One leucine near the target's C-terminus lies where the two antibody chains converge, touched by loops from both. It belongs to a mostly helical site on a DUF2007 domain-containing protein from Planctomycetales, and the binder is an antibody Fv. Every structure and outcome here is computed, and none comes from a laboratory measurement.

Target: MTVDPNNPEVLVRVSTLAEATAIATALSARGVEASTIGSYTAGFLAEAPGTVDVVVRQQDLVRAQGLLQELRDGTE

Starting design: VH: QVQLVQSGAEVKKPGASVKLSCKASGYTFTDYFMNWVRQAPGQGLEWIGRIRPKNGKTSYAQKFQGRATLTADESTSTAYMELSSLRSEDTAVYFCAREETTEFLAYFDYWGQGTLVTVSS VL: DIQMTQSPSSLSASVGDRVTITCRASQSSISLFNWYQQKPGKAPKLLIYAFIFLQSGVPSRFSGSGSGTDFTLTISSLQPEDFATYYCQQHARRIFTFGQGTKVEIK

Here is the predicted structure of the unmutated complex.
Amino acid sequence: MTVDPNNPEVLVRVSTLAEATAIATALSARGVEASTIGSYTAGFLAEAPGTVDVVVRQQDLVRAQGLLQELRDGTE
Amino acid sequence: QVQLVQSGAEVKKPGASVKLSCKASGYTFTDYFMNWVRQAPGQGLEWIGRIRPKNGKTSYAQKFQGRATLTADESTSTAYMELSSLRSEDTAVYFCAREETTEFLAYFDYWGQGTLVTVSS
Amino acid sequence: DIQMTQSPSSLSASVGDRVTITCRASQSSISLFNWYQQKPGKAPKLLIYAFIFLQSGVPSRFSGSGSGTDFTLTISSLQPEDFATYYCQQHARRIFTFGQGTKVEIK
Repeated sequence: MTVDPNNPEVLVRVSTLAEATAIATALSARGVEASTIGSYTAGFLAEAPGTVDVVVRQQDLVRAQGLLQELRDGTE
Repeated sequence: QVQLVQSGAEVKKPGASVKLSCKASGYTFTDYFMNWVRQAPGQGLEWIGRIRPKNGKTSYAQKFQGRATLTADESTSTAYMELSSLRSEDTAVYFCAREETTEFLAYFDYWGQGTLVTVSS
Repeated sequence: DIQMTQSPSSLSASVGDRVTITCRASQSSISLFNWYQQKPGKAPKLLIYAFIFLQSGVPSRFSGSGSGTDFTLTISSLQPEDFATYYCQQHARRIFTFGQGTKVEIK
């Protein structure tokens, strides 16, 4: 394996902590370890929108992507 | 000041259809899905389906597919639910509920008062 | 449709008691959970969305939590107005399902 299977990978970026936390909680129920990380830059520019990353292990990324698609509200 | 006001009680014979209304006020009707949920006497909540008023797109619970029809009239801010081929087990209080939706989240934040539909043989 | 279980179906409690209600998710599917309160003759009222987040105007004695496939609603100190039926709701792929309900009664 050329990549560390435990490397953190961004699964999805959402606009609210509630959404990110809900996704991480739902993934955990399916055995996928996930965490939330604010993607807000530390700059004094403060213009960066508040976004939150849902992060999973590299080894789980493909499975997590499939699970995430099951949560989406369809093709709307 | 969001309000969902539902039509009055209905008494129907088996085999008939019923069409219920839910008039929305206090918000932009086309920005939110409208859901329908029923509750038979002494029983739990049962989701029927949802409609996006902006484009008329619907989703239904499997149990109601083919019997329930959801529509919406943007000009009157009114959602409708029609249930056909009524049976005595369709006796229930029928609620409309507004859905707050994001890409992943969905929850019913405002509910109508409910409409009793009685189906008697 | 998605399978889940809500327990207990009813419980008796006194004012001031800590009350816990559980919904268990299916391990074969993924979904998100909300909690509703319903008093007799009234429409349901949203309490908690997205597992843990309190709806505006809901007292802080209500909380949600989740670990593995078990998601809970907790009332830290039961009040007279909290005697009601509580429903969990799950959703995925534009489909919603309510739990069977838990009736909280006066002991």

Binder residues carry H: or L: for the heavy or light chain, and target residues have no prefix, so that leucine is L71. Numbering runs sequentially along each chain, without an antibody scheme. Each variant is built on and compared with the baseline, the best design so far.

The first variant is H:L105->G + L:Y49->E + L:I52->M. H:L105 rests against A18 and E19, while L:Y49 grazes A18 and L:I52 grazes T21. The combination is predicted to weaken binding greatly, and no reliable complex emerges. Losing the leucine's bulk may matter, but the changes cannot be separated.

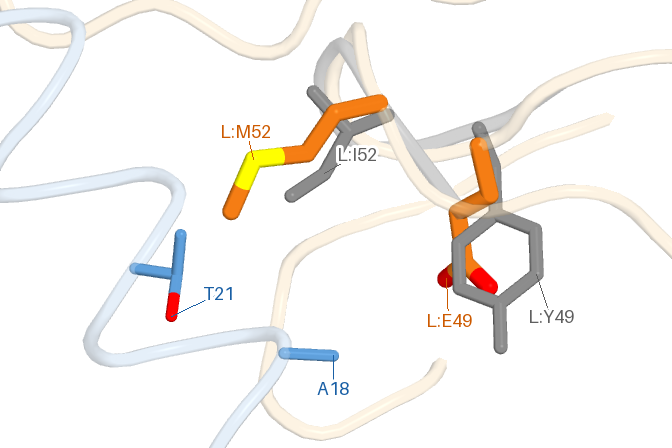
L:I52->M and L:Y49->E, overlaid on the earlier pose near A18 and T21, with old side chains gray, new ones orange and target residues blue. In every panel, a dashed line is a polar contact in that particular model; the text follows the consensus of the predictions, so the two can differ.

L:F51->W enlarges a CDR-L2 ring that lies across A22, T25 and A26. This variant comes out behind in the prediction. The tryptophan keeps T25 and A26 but trades A22 for A29, and contacts shift elsewhere too. The larger ring probably fits less well over the small alanines of this helix.

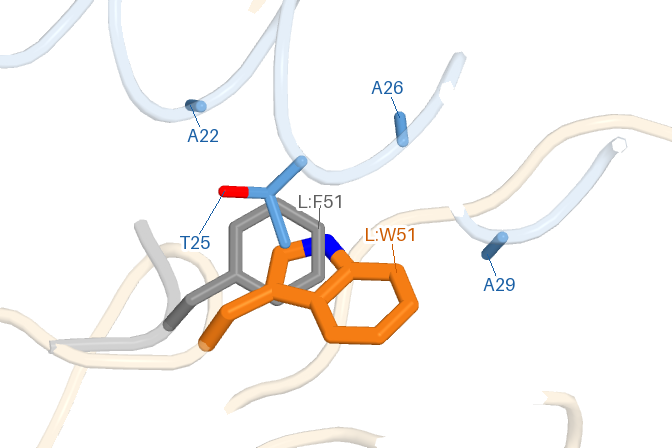
L:F51->W with A22, T25, A26 and A29.

In L:S29->I + L:L32->R + L:R93->L, the serine brushes R30, the leucine meets A22 and L71, and the arginine leans on E70. The result is expected to be a much weaker binder, with no dependable placement. Arginine against nonpolar A22 and L71 is a plausible cause, though it is not tested alone.

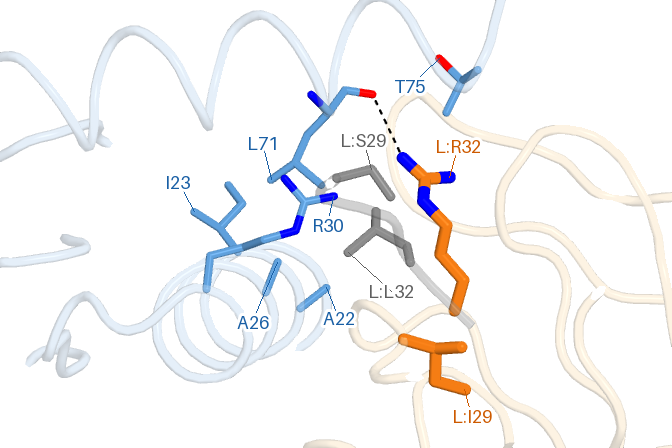
L:L32->R and L:S29->I with A22, I23, A26, R30, L71 and T75.

Next comes H:F33->W + L:I30->F + L:F53->I. H:F33 has no consistent contact, L:I30 nestles among A26, L27, R30, L67, E70 and L71, and L:F53 covers A18 and T21. Predicted binding is about the same, and the baseline stays. L:F30 keeps the isoleucine's partners and adds a backbone hydrogen bond to E70, L:I53 meets A18 and A22, and H:W33 skims E76. CDR-H3 gains contact with T75 but loses backbone bonds to E19, so gains and losses may cancel.

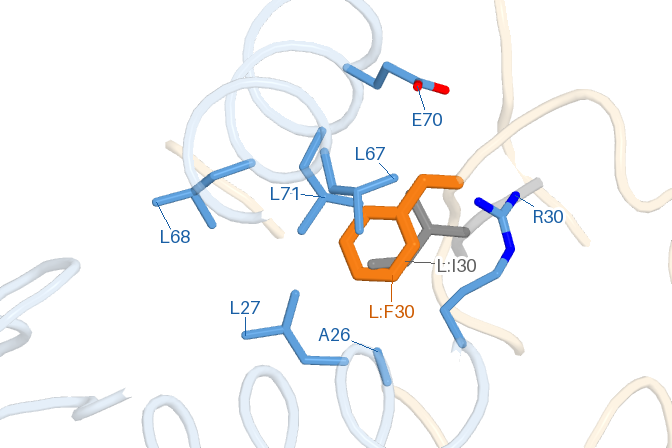
L:I30->F among A26, L27, R30, L67, L68, E70 and L71.

L:S28->N alters a CDR-L1 residue in glancing contact with R30. The prediction is essentially unchanged. Asparagine touches R30 just as lightly, suggesting that this edge position contributes little, and it is not kept.

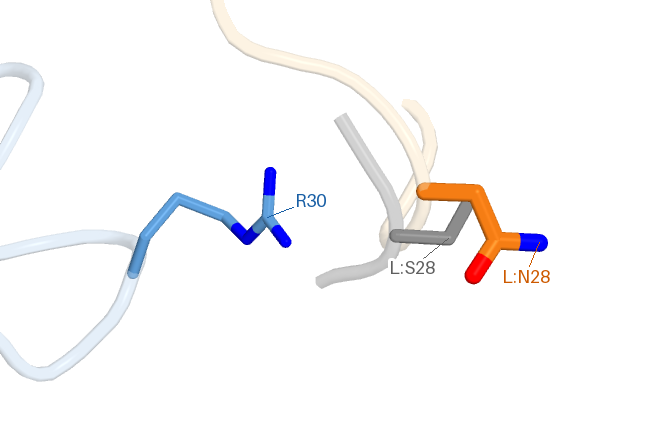
L:S28->N beside R30.

H:T102->Y replaces a CDR-H3 threonine that hydrogen-bonds to E19. The change is computed to be unfavorable. Tyrosine only grazes E19 and the bond is gone, probably because its hydroxyl sits too far from the backbone to take the threonine's place.

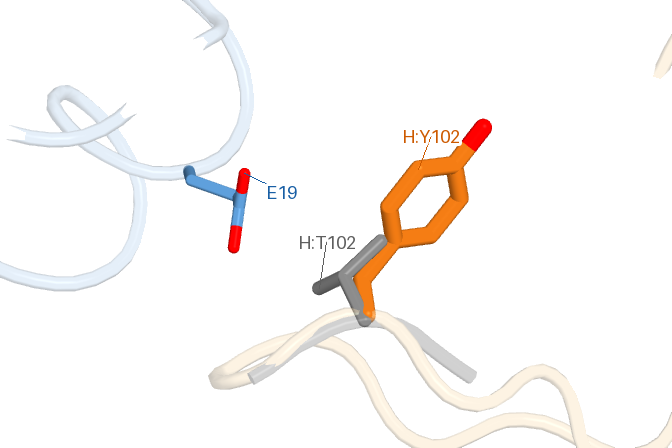
H:T102->Y beside E19.

L:I30->Q puts an amide where isoleucine lies between two helices, with A26, L27 and R30 on one side and L67, E70 and L71 on the other. It is expected to hurt badly. No convincing complex is modelled, and the likely reason is that this leucine-lined groove offers little to a polar group stripped of its water.

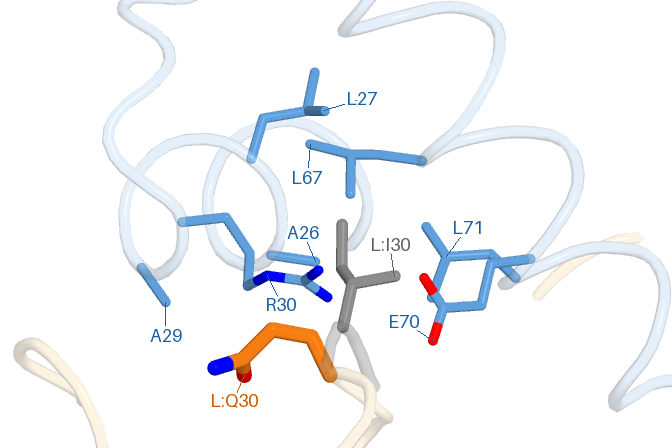
L:I30->Q with A26, L27, A29, R30, L67, E70 and L71.

H:T101->R + H:F104->W + L:I30->Y alters that groove residue along with CDR-H3. H:T101 brushes D73, while H:F104 sits in a pocket formed by V12, V14, E19, I23, L68, L71 and R72, with a backbone hydrogen bond to E19. The variant falls far behind in the prediction and has no trustworthy pose. Larger side chains may crowd both recesses, but this says little about H:F104->W alone.

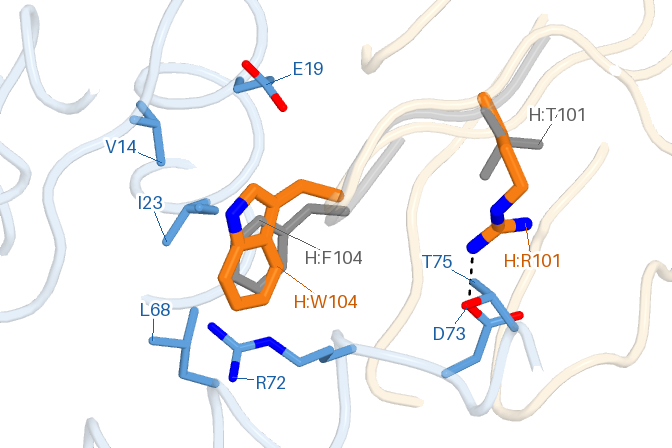
H:F104->W and H:T101->R with V14, E19, I23, L68, R72, D73 and T75.

L:I30->G removes the side chain that reaches L27, L67 and L71 in the groove. This is predicted to weaken binding sharply, and the binder finds no settled position. Glycine presumably leaves the groove empty and makes the loop more flexible.

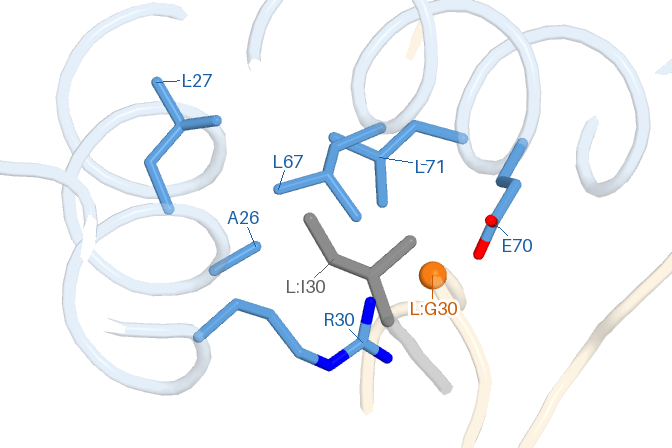
L:I30->G with A26, L27, R30, L67, E70 and L71.

In L:S31->A + L:R93->G + L:R94->K, the serine lightly touches A26 and L71, and the CDR-L3 arginines rest on E70 and G74, respectively. This variant is expected to be a stronger binder and becomes the baseline. L:A31 grazes A26, L:G93 grazes G74, and L:K94 hydrogen-bonds to the backbone of D73. Lysine suits the exposed carbonyls near a helix's end, and glycine may give the loop room, but the credit belongs to the set.

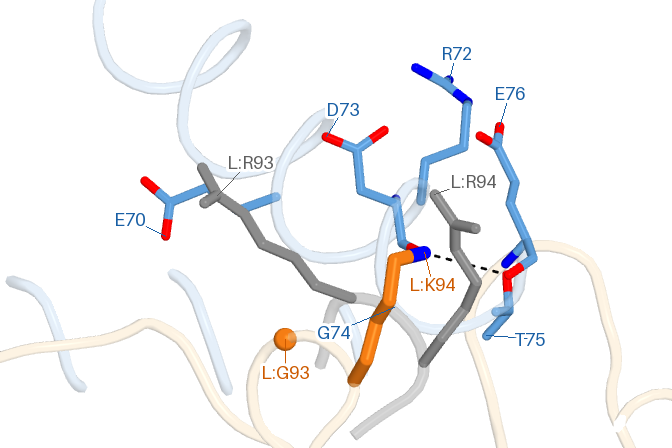
L:R93->G and L:R94->K with E70, R72, D73, G74, T75 and E76.

L:I52->E puts a charge on a CDR-L2 residue that only skims T21. It comes out ahead in the prediction and is carried into the baseline. Glutamate makes faint contact with T21 and T25, which does not explain the gain. A polar side chain may simply suit the rim of the interface.

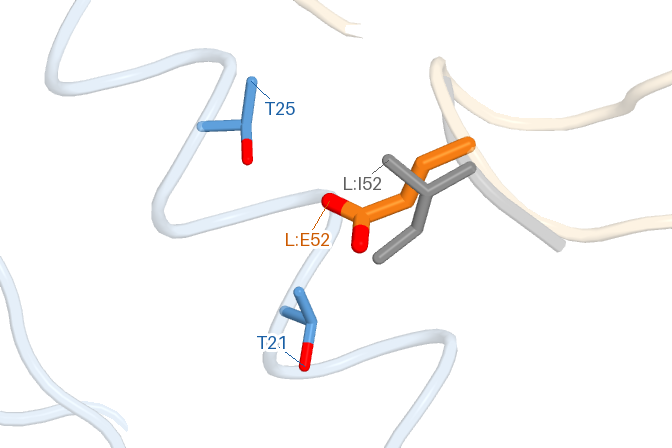
L:I52->E near T21 and T25.

L:S29->Y + L:I30->A + L:A31->W reshapes CDR-L1, where L:S29 brushes R30 and E70, L:I30 fills the groove, and L:A31 brushes A26 and L71. The set is computed to be highly unfavorable. L:Y29 and L:A30 form backbone hydrogen bonds with R30, while L:W31 takes over much of the groove but misses L27. L:L32 loses L71, L:F51 loses A26, and H:F104 loses its bond to E19, so filling the groove from next door seems to disturb the wider fit.

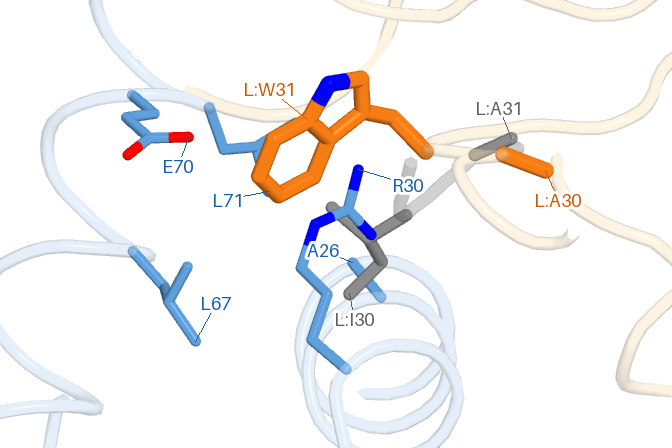
L:I30->A and L:A31->W with A26, R30, L67, E70 and L71, the old binder overlaid on the new pose.

With H:F33->L + L:L32->I + L:F53->Y, the outgoing residues are in light contact with T75 and E76, against A22 and L71, and against A18 and T21, respectively. Predicted binding hardly moves, and the baseline stands. H:L33 makes no lasting contact, L:I32 keeps both partners, and L:Y53 stays on A18 while hydrogen-bonding to T21. These fairly conservative swaps appear to be tolerated together.

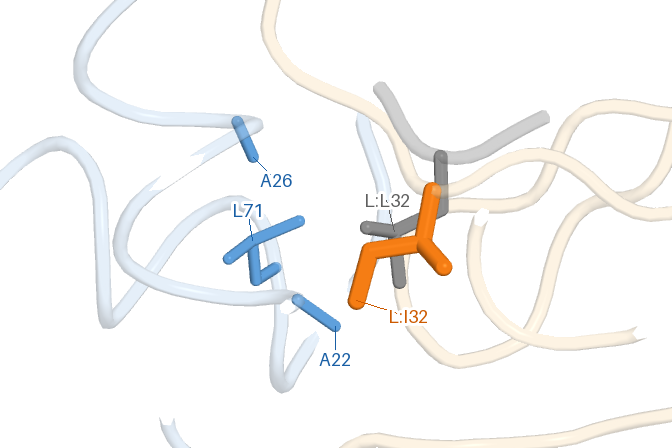
L:L32->I with A22, A26 and L71.

H:T102->K + L:I30->W + L:F51->L replaces the threonine bonded to E19 and now also T75, the groove isoleucine, and the ring over A22, T25 and A26. The variant is expected to bind far more weakly, and its placement is unreliable. Each change disturbs an established contact, so any of them could be responsible.

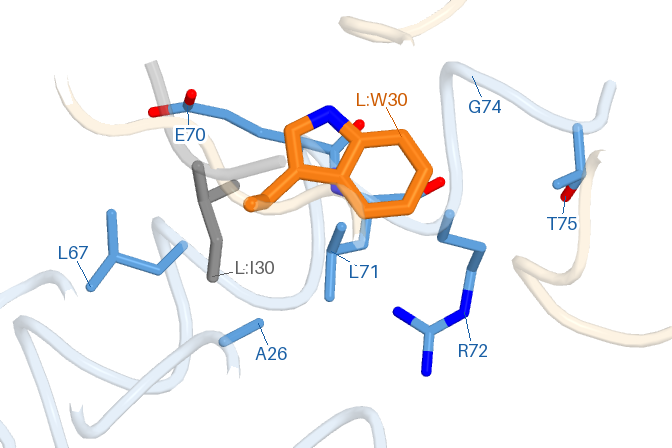
L:I30->W, overlaid on the earlier pose, with A26, L67, E70, L71, R72, G74 and T75.

L:K94->Y exchanges a lysine that, in this baseline, hydrogen-bonds to the backbone of D73 and E76. The change is expected to hurt. Tyrosine lies against G74 without those bonds, much as the original arginine did, which suggests that the bonds themselves are useful and a positive charge alone does not secure them.

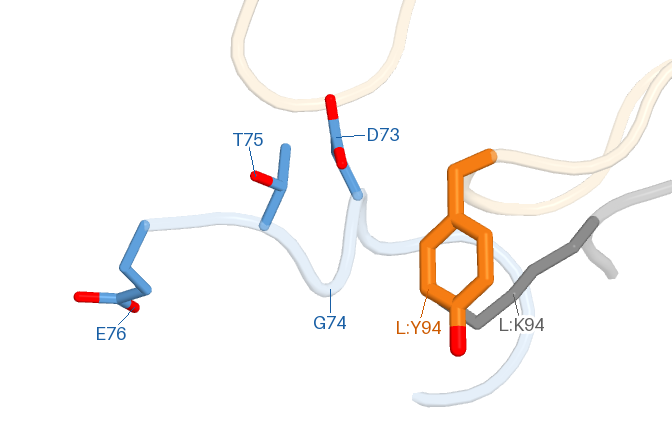
L:K94->Y with D73, G74, T75 and E76.

L:I30->Y, this time alone, replaces the isoleucine wedged among L27, L67, L71 and their neighbors. It is predicted to weaken binding severely. Tyrosine merely skims A26, R30 and L67. Phenylalanine fitted here in an earlier combination, so the likely problem is the hydroxyl, which adds length and polarity in a nonpolar recess.

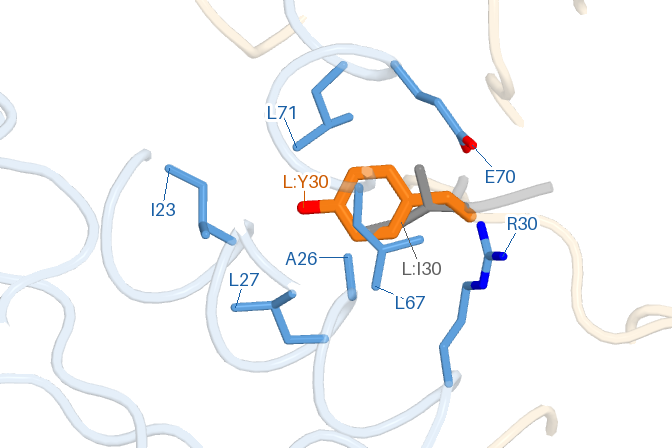
L:I30->Y with I23, A26, L27, R30, L67, E70 and L71.

H:L105->Y + L:A31->Y + L:F51->I alters the leucine against E19, the alanine near A26 and L71, and the ring over A22, T25 and A26. It comes out far behind in the prediction, without a credible complex. The tyrosines may crowd the interface while isoleucine covers less of the helix, though their separate effects are unknown.

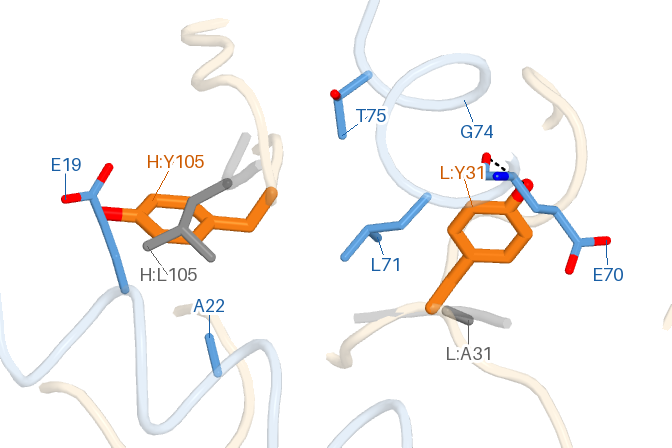
H:L105->Y and L:A31->Y with E19, A22, E70, L71, G74 and T75.

L:F51->L by itself swaps the ring on A22, T25 and A26 for a smaller, branched side chain. This is computed to be strongly unfavorable. Leucine keeps T25 and A26 but loses A22, while L:I30 loses R30 and gains a backbone bond to E70. Tryptophan also lost A22, so phenylalanine seems to have the size and flatness needed to span this surface.

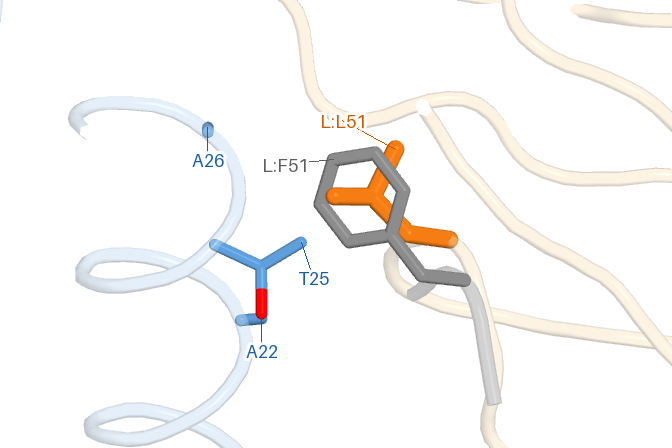
L:F51->L with A22, T25 and A26.

The best design overall carries L:S31->A + L:I52->E + L:R93->G + L:R94->K, with the heavy chain unchanged. It is expected to be a much stronger binder than the start, and its interface is modelled with confidence.

Final design: VH: QVQLVQSGAEVKKPGASVKLSCKASGYTFTDYFMNWVRQAPGQGLEWIGRIRPKNGKTSYAQKFQGRATLTADESTSTAYMELSSLRSEDTAVYFCAREETTEFLAYFDYWGQGTLVTVSS VL: DIQMTQSPSSLSASVGDRVTITCRASQSSIALFNWYQQKPGKAPKLLIYAFEFLQSGVPSRFSGSGSGTDFTLTISSLQPEDFATYYCQQHAGKIFTFGQGTKVEIK

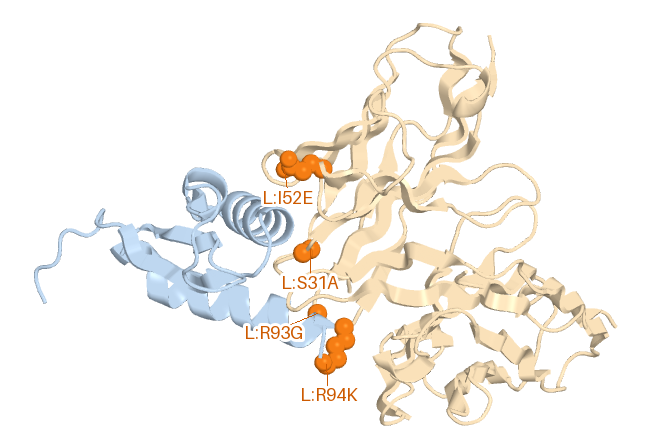
The whole final complex, with the target pale blue, the binder pale orange and side chains that differ from the start as orange spheres.

For this target, the predictions favor nonpolar side chains around L71. L:30 needs to fill the groove between the helices: isoleucine does, phenylalanine is tolerated in one combination, and glycine, glutamine and tyrosine are all strongly disfavored. L:51 favors phenylalanine over both leucine and tryptophan. H:F104 occupies the pocket by V12, V14, I23 and L68, and L:32 covers A22 and L71 with leucine or isoleucine, although neither position is varied alone.

Around that core, the predictions favor well-placed polar groups: threonine at H:102 for E19, lysine at L:94 for the backbone of D73 and E76, and glutamate at the rim position L:52. Tyrosine is best avoided at H:102 and L:94. Small residues at L:31 and L:93 belong to the favored set, and bulky aromatics at L:31 appear only in combinations predicted to bind much more weakly.